Side-chain substitutions in a minibinder directed at methylated-DNA--protein-cysteine methyltransferase

The target is methylated-DNA--protein-cysteine methyltransferase, with the sequence: MRFDELVYAVVRQIPRGRVASYGQVALLCGNPRASRAVGWALRRNPAPGEEIPCHRVVNREGRLAPAFAFGGPDAQRSLLEAEGVAVDDEGFVDMERYAWYGPTEPPGR

The starting minibinder has the sequence: SREEVRSFVRIIRSILRILERRARNNREAREIIDDIYELLQELEEGGDEDAEDLMEEILILLNFAIQAIQQ

Predicted complex (target, then binder):
Amino acid sequence: MRFDELVYAVVRQIPRGRVASYGQVALLCGNPRASRAVGWALRRNPAPGEEIPCHRVVNREGRLAPAFAFGGPDAQRSLLEAEGVAVDDEGFVDMERYAWYGPTEPPGR
Amino acid sequence: SREEVRSFVRIIRSILRILERRARNNREAREIIDDIYELLQELEEGGDEDAEDLMEEILILLNFAIQAIQQ
């Protein structure tokens, strides 16, 4: 399976109201180092349907993406807040509260 | 091993020189190529920890850059 297909399969599993870091997605895809490649896979999704909730991916500290494809961090904030994820004034999500670390078992390979 | 790292870096740099010429007017490909150069520097400056994972990420990004050029 291609790496970008793995990324999309993992991101699809992030529950509404939760977020995952690029590093957590990379870990679940089988290479914990590959957070930049995760970022590129999400940016290159040419038709992000409702199936791929890219807005639920944030950095390790919980910071929203500066160049989020949906109109920057304000658009990502609106999507997250609509799901009940609080975003502070500086654009950070409380990762202790909202981080998702995957299912009990990793996605298929 | 450091020998495998040096060989890998040499090969990837040679491929990147070719891709840069093809990416002259392709912003996406250029940005991916820049990320690859940063990872190569990390690989050269780092120890053997994470080297295999870094090499794998570099190959994934190389594939993304090639795809961006072909579109």
């Amino acid at each position: 399976m291609r790496f970008d297909e793995l990324v999309y399969a993992v991101v699809r599993q992030i529950p509404r109201g939760r977020v995952a870091s690029y590093g957590q997605v990379a870990l679940l895809c089988g290479n914990p180092r590959a957070s930049r490649a995760v970022g590129w896979a999400l940016r290159r999704n040419p038709a992000p349907g409702e199936e791929i909730p890219c807005h639920r991916v944030v950095n390790r500290e919980g910071r929203l993406a500066p160049a989020f494809a949906f109109g920057g961090p304000d658009a990502q904030r609106s999507l997250l807040e609509a799901e009940g994820v609080a975003v502070d004034d500086e654009g950070f999500v409380d990762m202790e509260r909202y981080a998702w670390y995957g299912p009990t078992e990793p996605p298929g390979r | 091993s450091r020998e495998e790292v040096r060989s890998f870096v040499r090969i990837i740099r040679s491929i990147l020189r070719i891709l840069e010429r093809r990416a002259r007017n392709n912003r996406e490909a250029r940005e991916i190529i820049d990320d690859i150069y940063e990872l190569l520097q990390e690989l050269e400056e780092g120890g053997d920890e994470d080297a295999e994972d870094l090499m794998e990420e570099i190959l994934i990004l190389l594939n993304f850059a090639i795809q961006a050029i072909q579109q």

All structures and changes in binding described here are computational predictions, and none has been checked by experiment.

1. The binder substitution E31K is predicted to impair binding severely relative to the starting design. E31, on helix 2, lies against target W40 and forms a salt bridge with target R43. Lysine reverses the charge, and the mutant cannot be placed reliably on the target. Repulsion from R43 is a likely cause, and the starting design remains the running best.

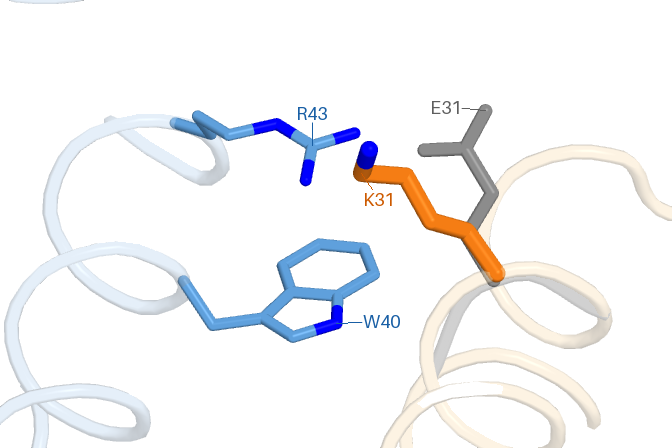
Close-up of E31K, with the old side chain in gray, the new one in orange and target residues W40 and R43 in blue. Here and below, any dashes link polar atoms that lie close in one sampled model; the text follows the consensus of the predictions, so the two can differ.

2. With L54Y, on binder helix 3, predicted binding is weaker. Leucine rests against target R33; tyrosine keeps that contact and adds a hydrogen bond to the same arginine, while binder E42 loses its salt bridge to it. This exchange does not clearly explain the decline, but it shows that a new hydrogen bond need not be a net gain. Leucine is retained.

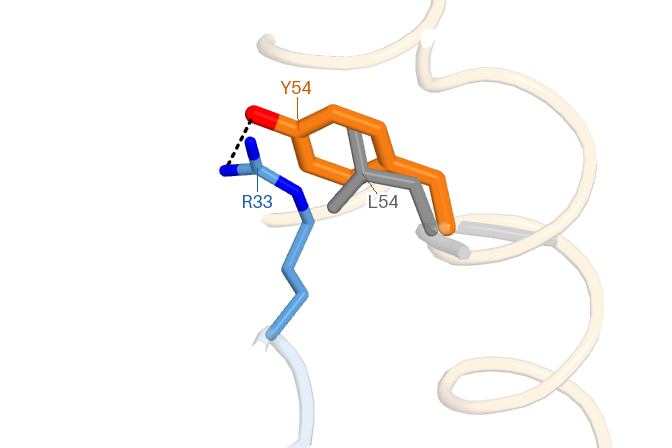
The L54Y substitution beside target R33.

3. The E57F mutant is predicted to bind far more weakly and is set aside. From helix 3, E57 pairs with target R33, contacts target A34 and hydrogen-bonds to the backbone of target R36 and A37. These last residues lie near the start of a helix, where exposed backbone amides suit a carboxylate. Phenylalanine cannot accept such bonds, which probably explains why no dependable binding mode emerges.

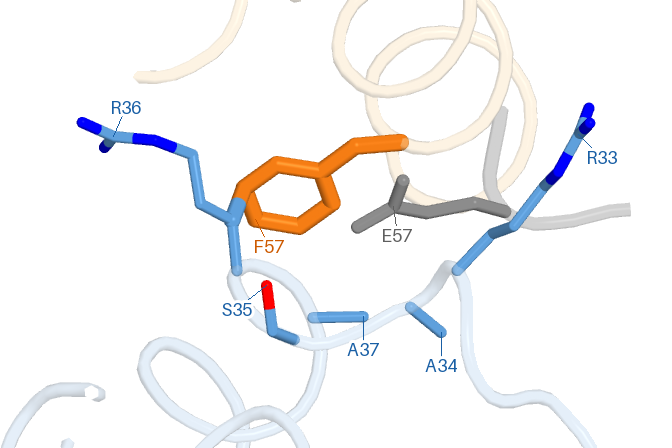
E57F shown with the target segment from R33 to A37.

4. L61F is expected to reduce affinity sharply. The helix 3 leucine sits against target A37 and W40, a nonpolar patch on a surface otherwise rich in arginine. With phenylalanine, the position of the binder becomes uncertain. Since both side chains are hydrophobic, the larger and more rigid ring is the probable difficulty, and L61 stays.

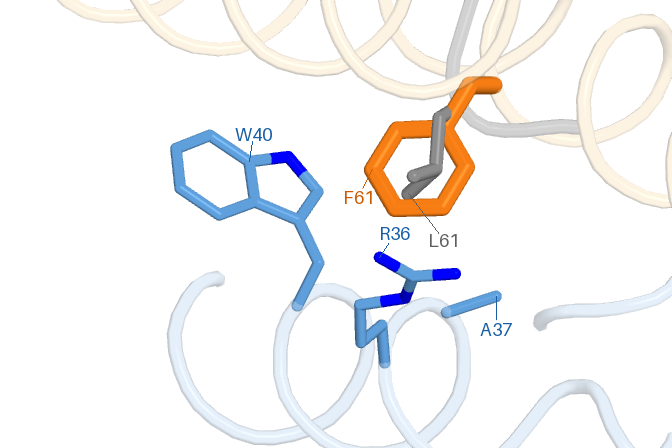
L61F with target residues R36, A37 and W40.

5. Predicted binding is weaker for E28K, on binder helix 2. Glutamate contacts target W40 and R44 and forms a salt bridge with the latter, whereas lysine retains only the contact with W40. A positive charge appears poorly suited to the neighborhood of R44, so the running best is unchanged.

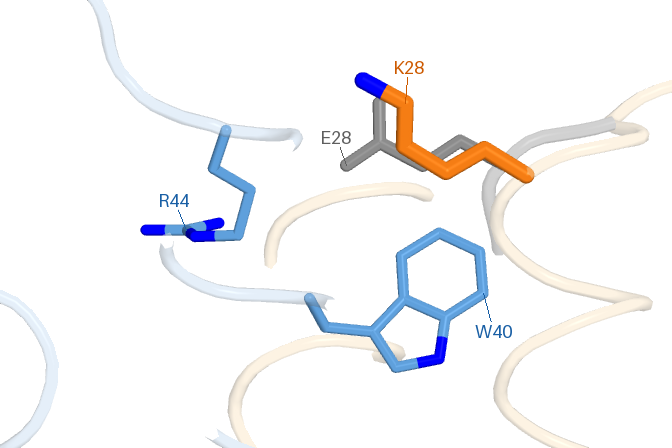
E28K alongside target W40 and R44.

6. The substitution F64H is predicted to impair binding greatly and is not kept. F64, on helix 3, fits among target D4, A37, W40, A41 and R44, but the histidine mutant yields no trustworthy complex. Histidine is smaller and more polar than phenylalanine, and presumably covers the alanines and the tryptophan less well while costing more to remove from water.

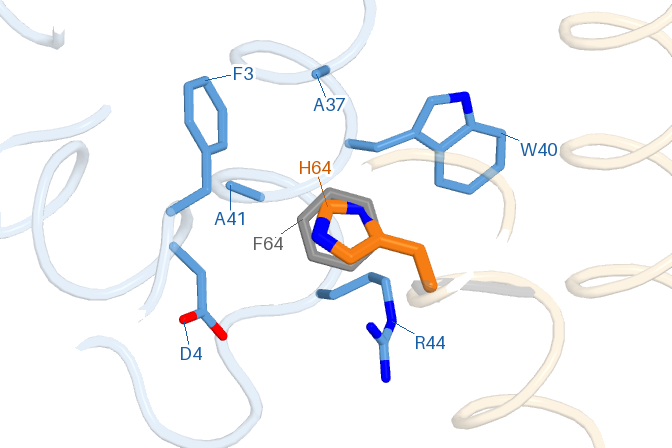
F64H, overlaid on the earlier design's pose, with target F3, D4, A37, W40, A41 and R44.

7. The E56F mutant is predicted to bind more weakly. On helix 3, E56 hydrogen-bonds to target N31. Phenylalanine merely leans against that asparagine, and the backbone hydrogen bond between binder D53 and N31 also disappears. Nonpolar contact seems an inadequate replacement for polar interactions with this target loop, and glutamate is retained.

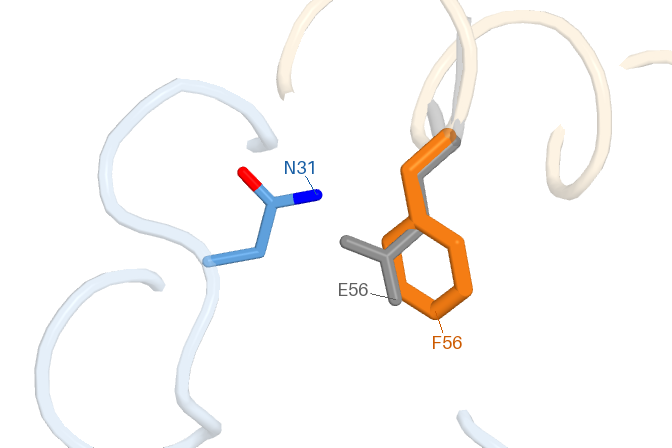
E56F next to target N31.

8. Q70N leaves predicted binding essentially unchanged. Neither glutamine nor asparagine makes a persistent contact with the target from this position at the end of helix 3, consistent with the neutral result. A salt bridge appears elsewhere, between binder D35 and target R36, without evident benefit. The substitution is not carried forward.

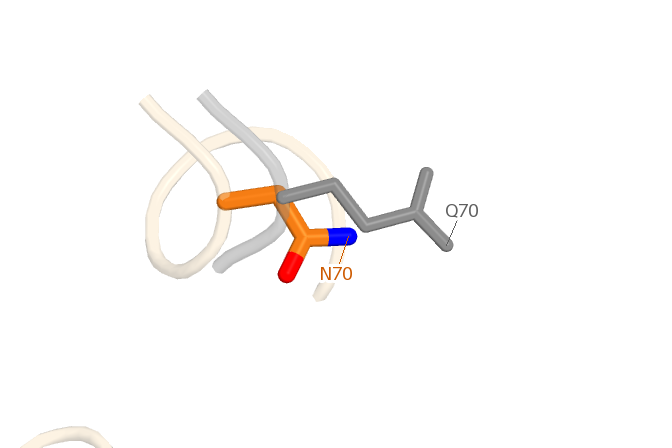
Close-up of Q70N, with no target residue near enough to be drawn.

9. A68I is expected to enhance affinity. The alanine on helix 3 only grazes target R44, whereas isoleucine reaches both R44 and target W40. Binder E28 loses its salt bridge with R44 and binder F64 its contact with target A37, but the added nonpolar contact with the indole ring and the arginine side chain apparently outweighs these losses. This mutant becomes the running best.

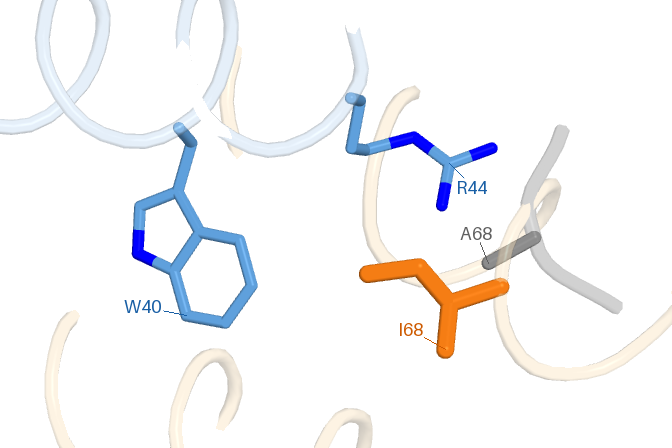
A68I with target W40 and R44.

10. Against the new running best, E57D makes predicted binding much weaker and is discarded. Binder E57 here touches target A34 and hydrogen-bonds to the backbone of target R36 and A37; with aspartate, no convincing bound arrangement is found. The charge is preserved and the side chain is only one methylene shorter. Together with E57F, this suggests that the site needs a carboxylate with the full reach of glutamate.

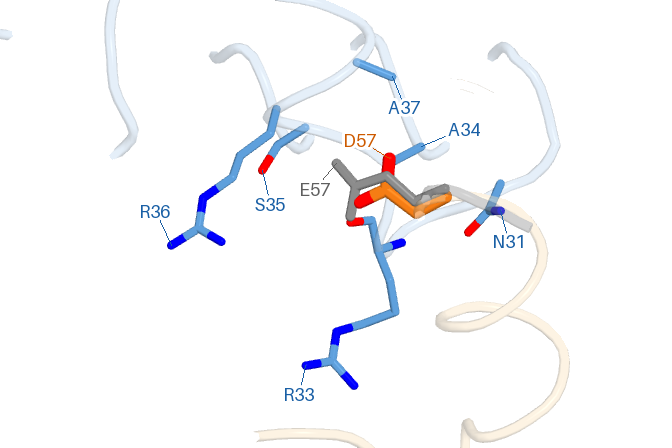
E57D with target N31 and the stretch from R33 to A37.

11. The F64Y mutant is predicted to bind far more weakly. In the running best, F64 is surrounded by target D4, W40, A41 and R44, and adding a hydroxyl leaves the complex poorly defined. There may be no room or suitable partner for that group. Tyrosine and histidine both bring polarity to this site, which seems to prefer a purely nonpolar ring, and phenylalanine stays.

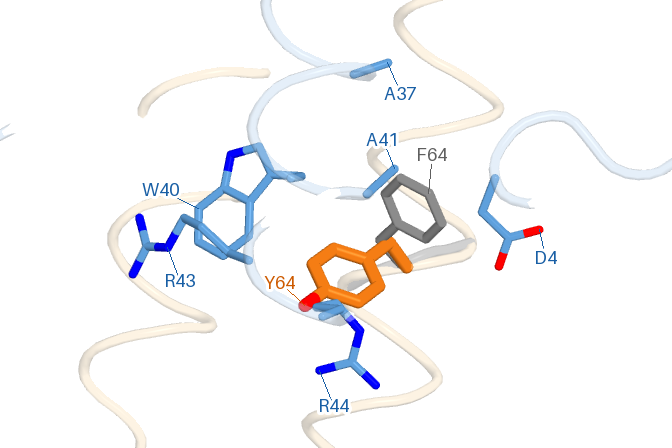
F64Y, overlaid on the earlier design's pose, among target D4, A37, W40, A41, R43 and R44.

12. D35W, on binder helix 2, is expected to reduce affinity greatly and is rejected. Aspartate hydrogen-bonds to target W40, whose indole NH is a natural donor for a carboxylate. Tryptophan removes the acceptor and the negative charge while adding considerable bulk. Any of these changes could explain why the mutant has no reliable placement on the target.

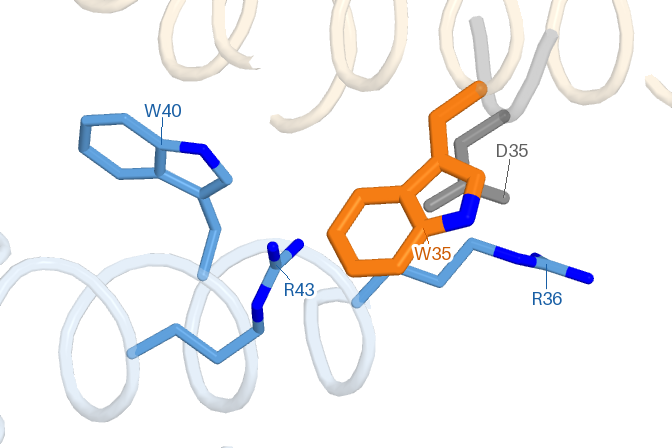
D35W shown with target R36, W40 and R43.

13. For D35Q, predicted binding is also much weaker. Glutamine preserves the hydrogen bond to target W40 and lies against target R36, but that arginine loses its salt bridge with binder E38 and its contact with binder L39. The hydrogen bond alone is evidently insufficient. Both substitutions at this position point to a need for a short, negatively charged side chain, and D35 is kept.

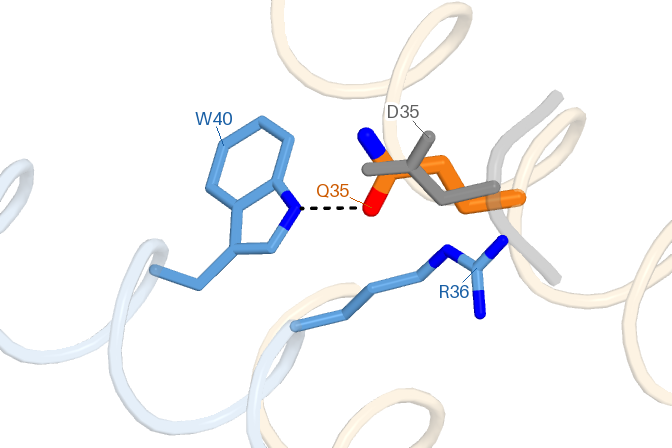
D35Q beside target R36 and W40.

14. The substitution L39Y is predicted to impair binding severely. Like leucine, tyrosine contacts target R36 from helix 2. However, binder E42 loses its salt bridge to R36 and binder I68 its contact with target W40, although binder F64 regains target A37. Changes this widely spread suggest that the bulky ring shifts the way the binder sits, and the mutant is dropped.

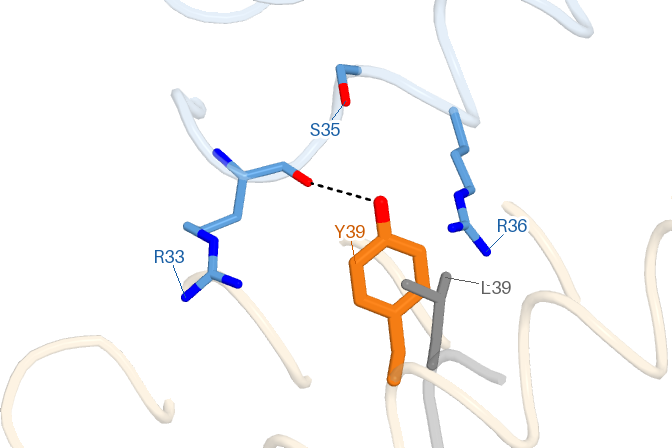
L39Y with target R33, S35 and R36.

15. The I32V mutant is predicted to bind more weakly. Both side chains touch target W40 from helix 2, and no other interaction changes, so the contacts alone do not account for the result. Valine, being one carbon smaller, may cover the indole less completely. Isoleucine remains.

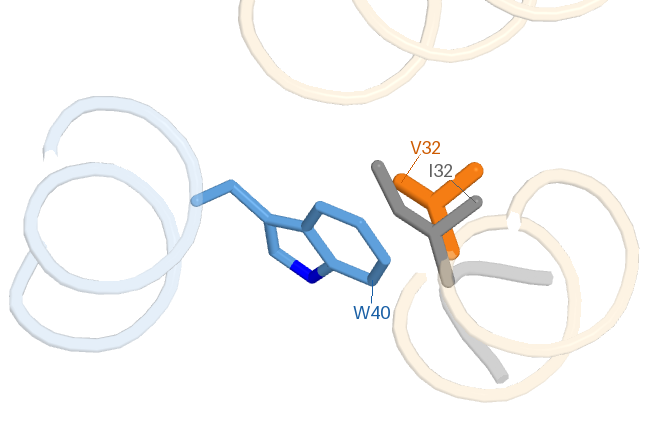
I32V next to target W40.

16. With E56P, predicted binding is far weaker. The glutamate's hydrogen bond to target N31 gives way to a marginal contact, and binder D53 loses both its backbone hydrogen bond and its packing with N31. As with E56F, the polar attachment to this loop is lost; proline probably also distorts helix 3, which would explain the larger penalty. The running best is unchanged.

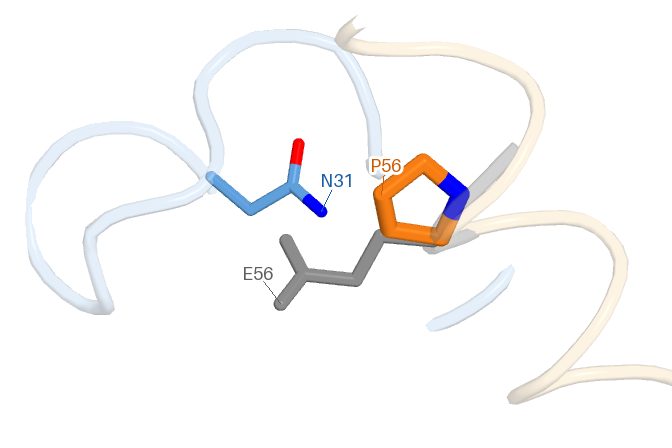
E56P alongside target N31.

17. E42D has no appreciable effect on predicted binding. Glutamate on helix 2 forms salt bridges with target R33 and R36, whereas the shorter aspartate scarcely reaches R33. Meanwhile, binder E38 settles against R36 and binder Q67 against target R44. Either these contacts compensate, or a nearby negative charge suffices without direct pairing. The substitution is not adopted.

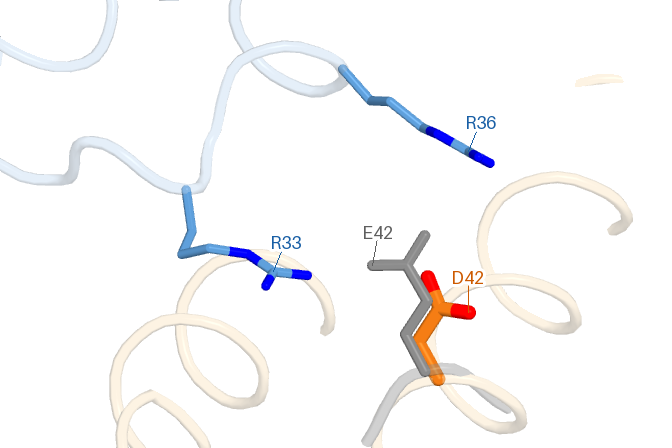
E42D with target R33 and R36.

18. Q67E is predicted to improve binding. In the running best, this helix 3 glutamine makes only glancing contact with target R44. Glutamate forms salt bridges with target R2 and R44, and binder E38 gains packing against target R36. The two side chains are almost the same size, so the benefit most likely comes from the negative charge. Q67E joins A68I in the running best.

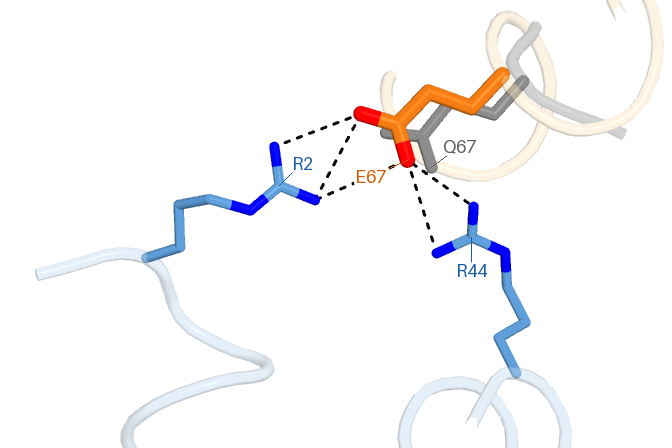
Q67E with target R2 and R44.

19. The L39A mutant is predicted to bind more tightly. Alanine gives up most of leucine's contact with target R36, but binder E57 now lies against that arginine and forms a salt bridge with it, and binder F64 recovers its contact with target A37. A small side chain plausibly lets R36 approach E57, a reading that also fits the large penalty for tyrosine at this position. L39A is carried forward.

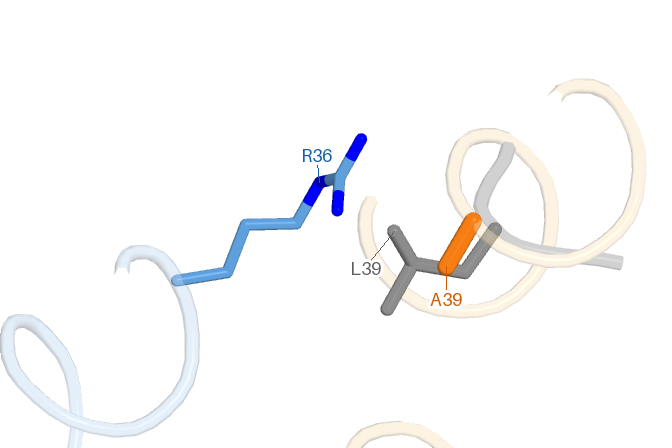
L39A beside target R36.

The best design overall combines L39A, Q67E and A68I, and is predicted to bind far more tightly than the starting design, with a confidently modelled interface. Its sequence is: SREEVRSFVRIIRSILRILERRARNNREAREIIDDIYEALQELEEGGDEDAEDLMEEILILLNFAIEIIQQ

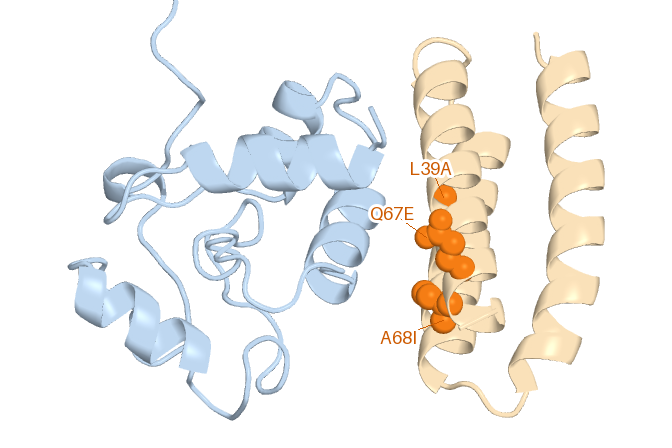
The whole final complex, with the target in pale blue, the binder in pale orange and the side chains that differ from the start as orange spheres.

For this target, the predictions favor a closely fitted nonpolar center bordered by acidic residues. The center gathers around target W40 and A37 and is supplied by binder I32, L61, F64 and I68, with the untested I60 extending it toward target F3. Size matters in both directions: isoleucine is preferred to valine at binder position 32 and to alanine at 68, yet leucine is strongly preferred to phenylalanine at 61. Position 64 favors phenylalanine over either of the more polar rings tried.

Around this center, the predictions favor carboxylates facing the target's arginines and hydrogen-bond donors. Binder E57 appears to need its full length to reach the backbone of target R36 and A37, while binder position 35 favors the short aspartate beside target W40 and R36. Binder E31 pairs with target R43, binder E67 with target R2 and R44, and binder D53 and E56 hold the target loop at N31. Binder position 39 does best when small, whereas positions 42 and 70 tolerate a conservative shortening.

The predictions disfavor lysine at binder positions 28 and 31, aromatic bulk at 35, 39, 54, 56 and 57, and proline at 56 within helix 3. They also caution against judging a side chain by its own contacts alone, since tyrosine at 54 adds a hydrogen bond yet is predicted to impair binding, and alanine at 39 surrenders contact yet is predicted to improve it.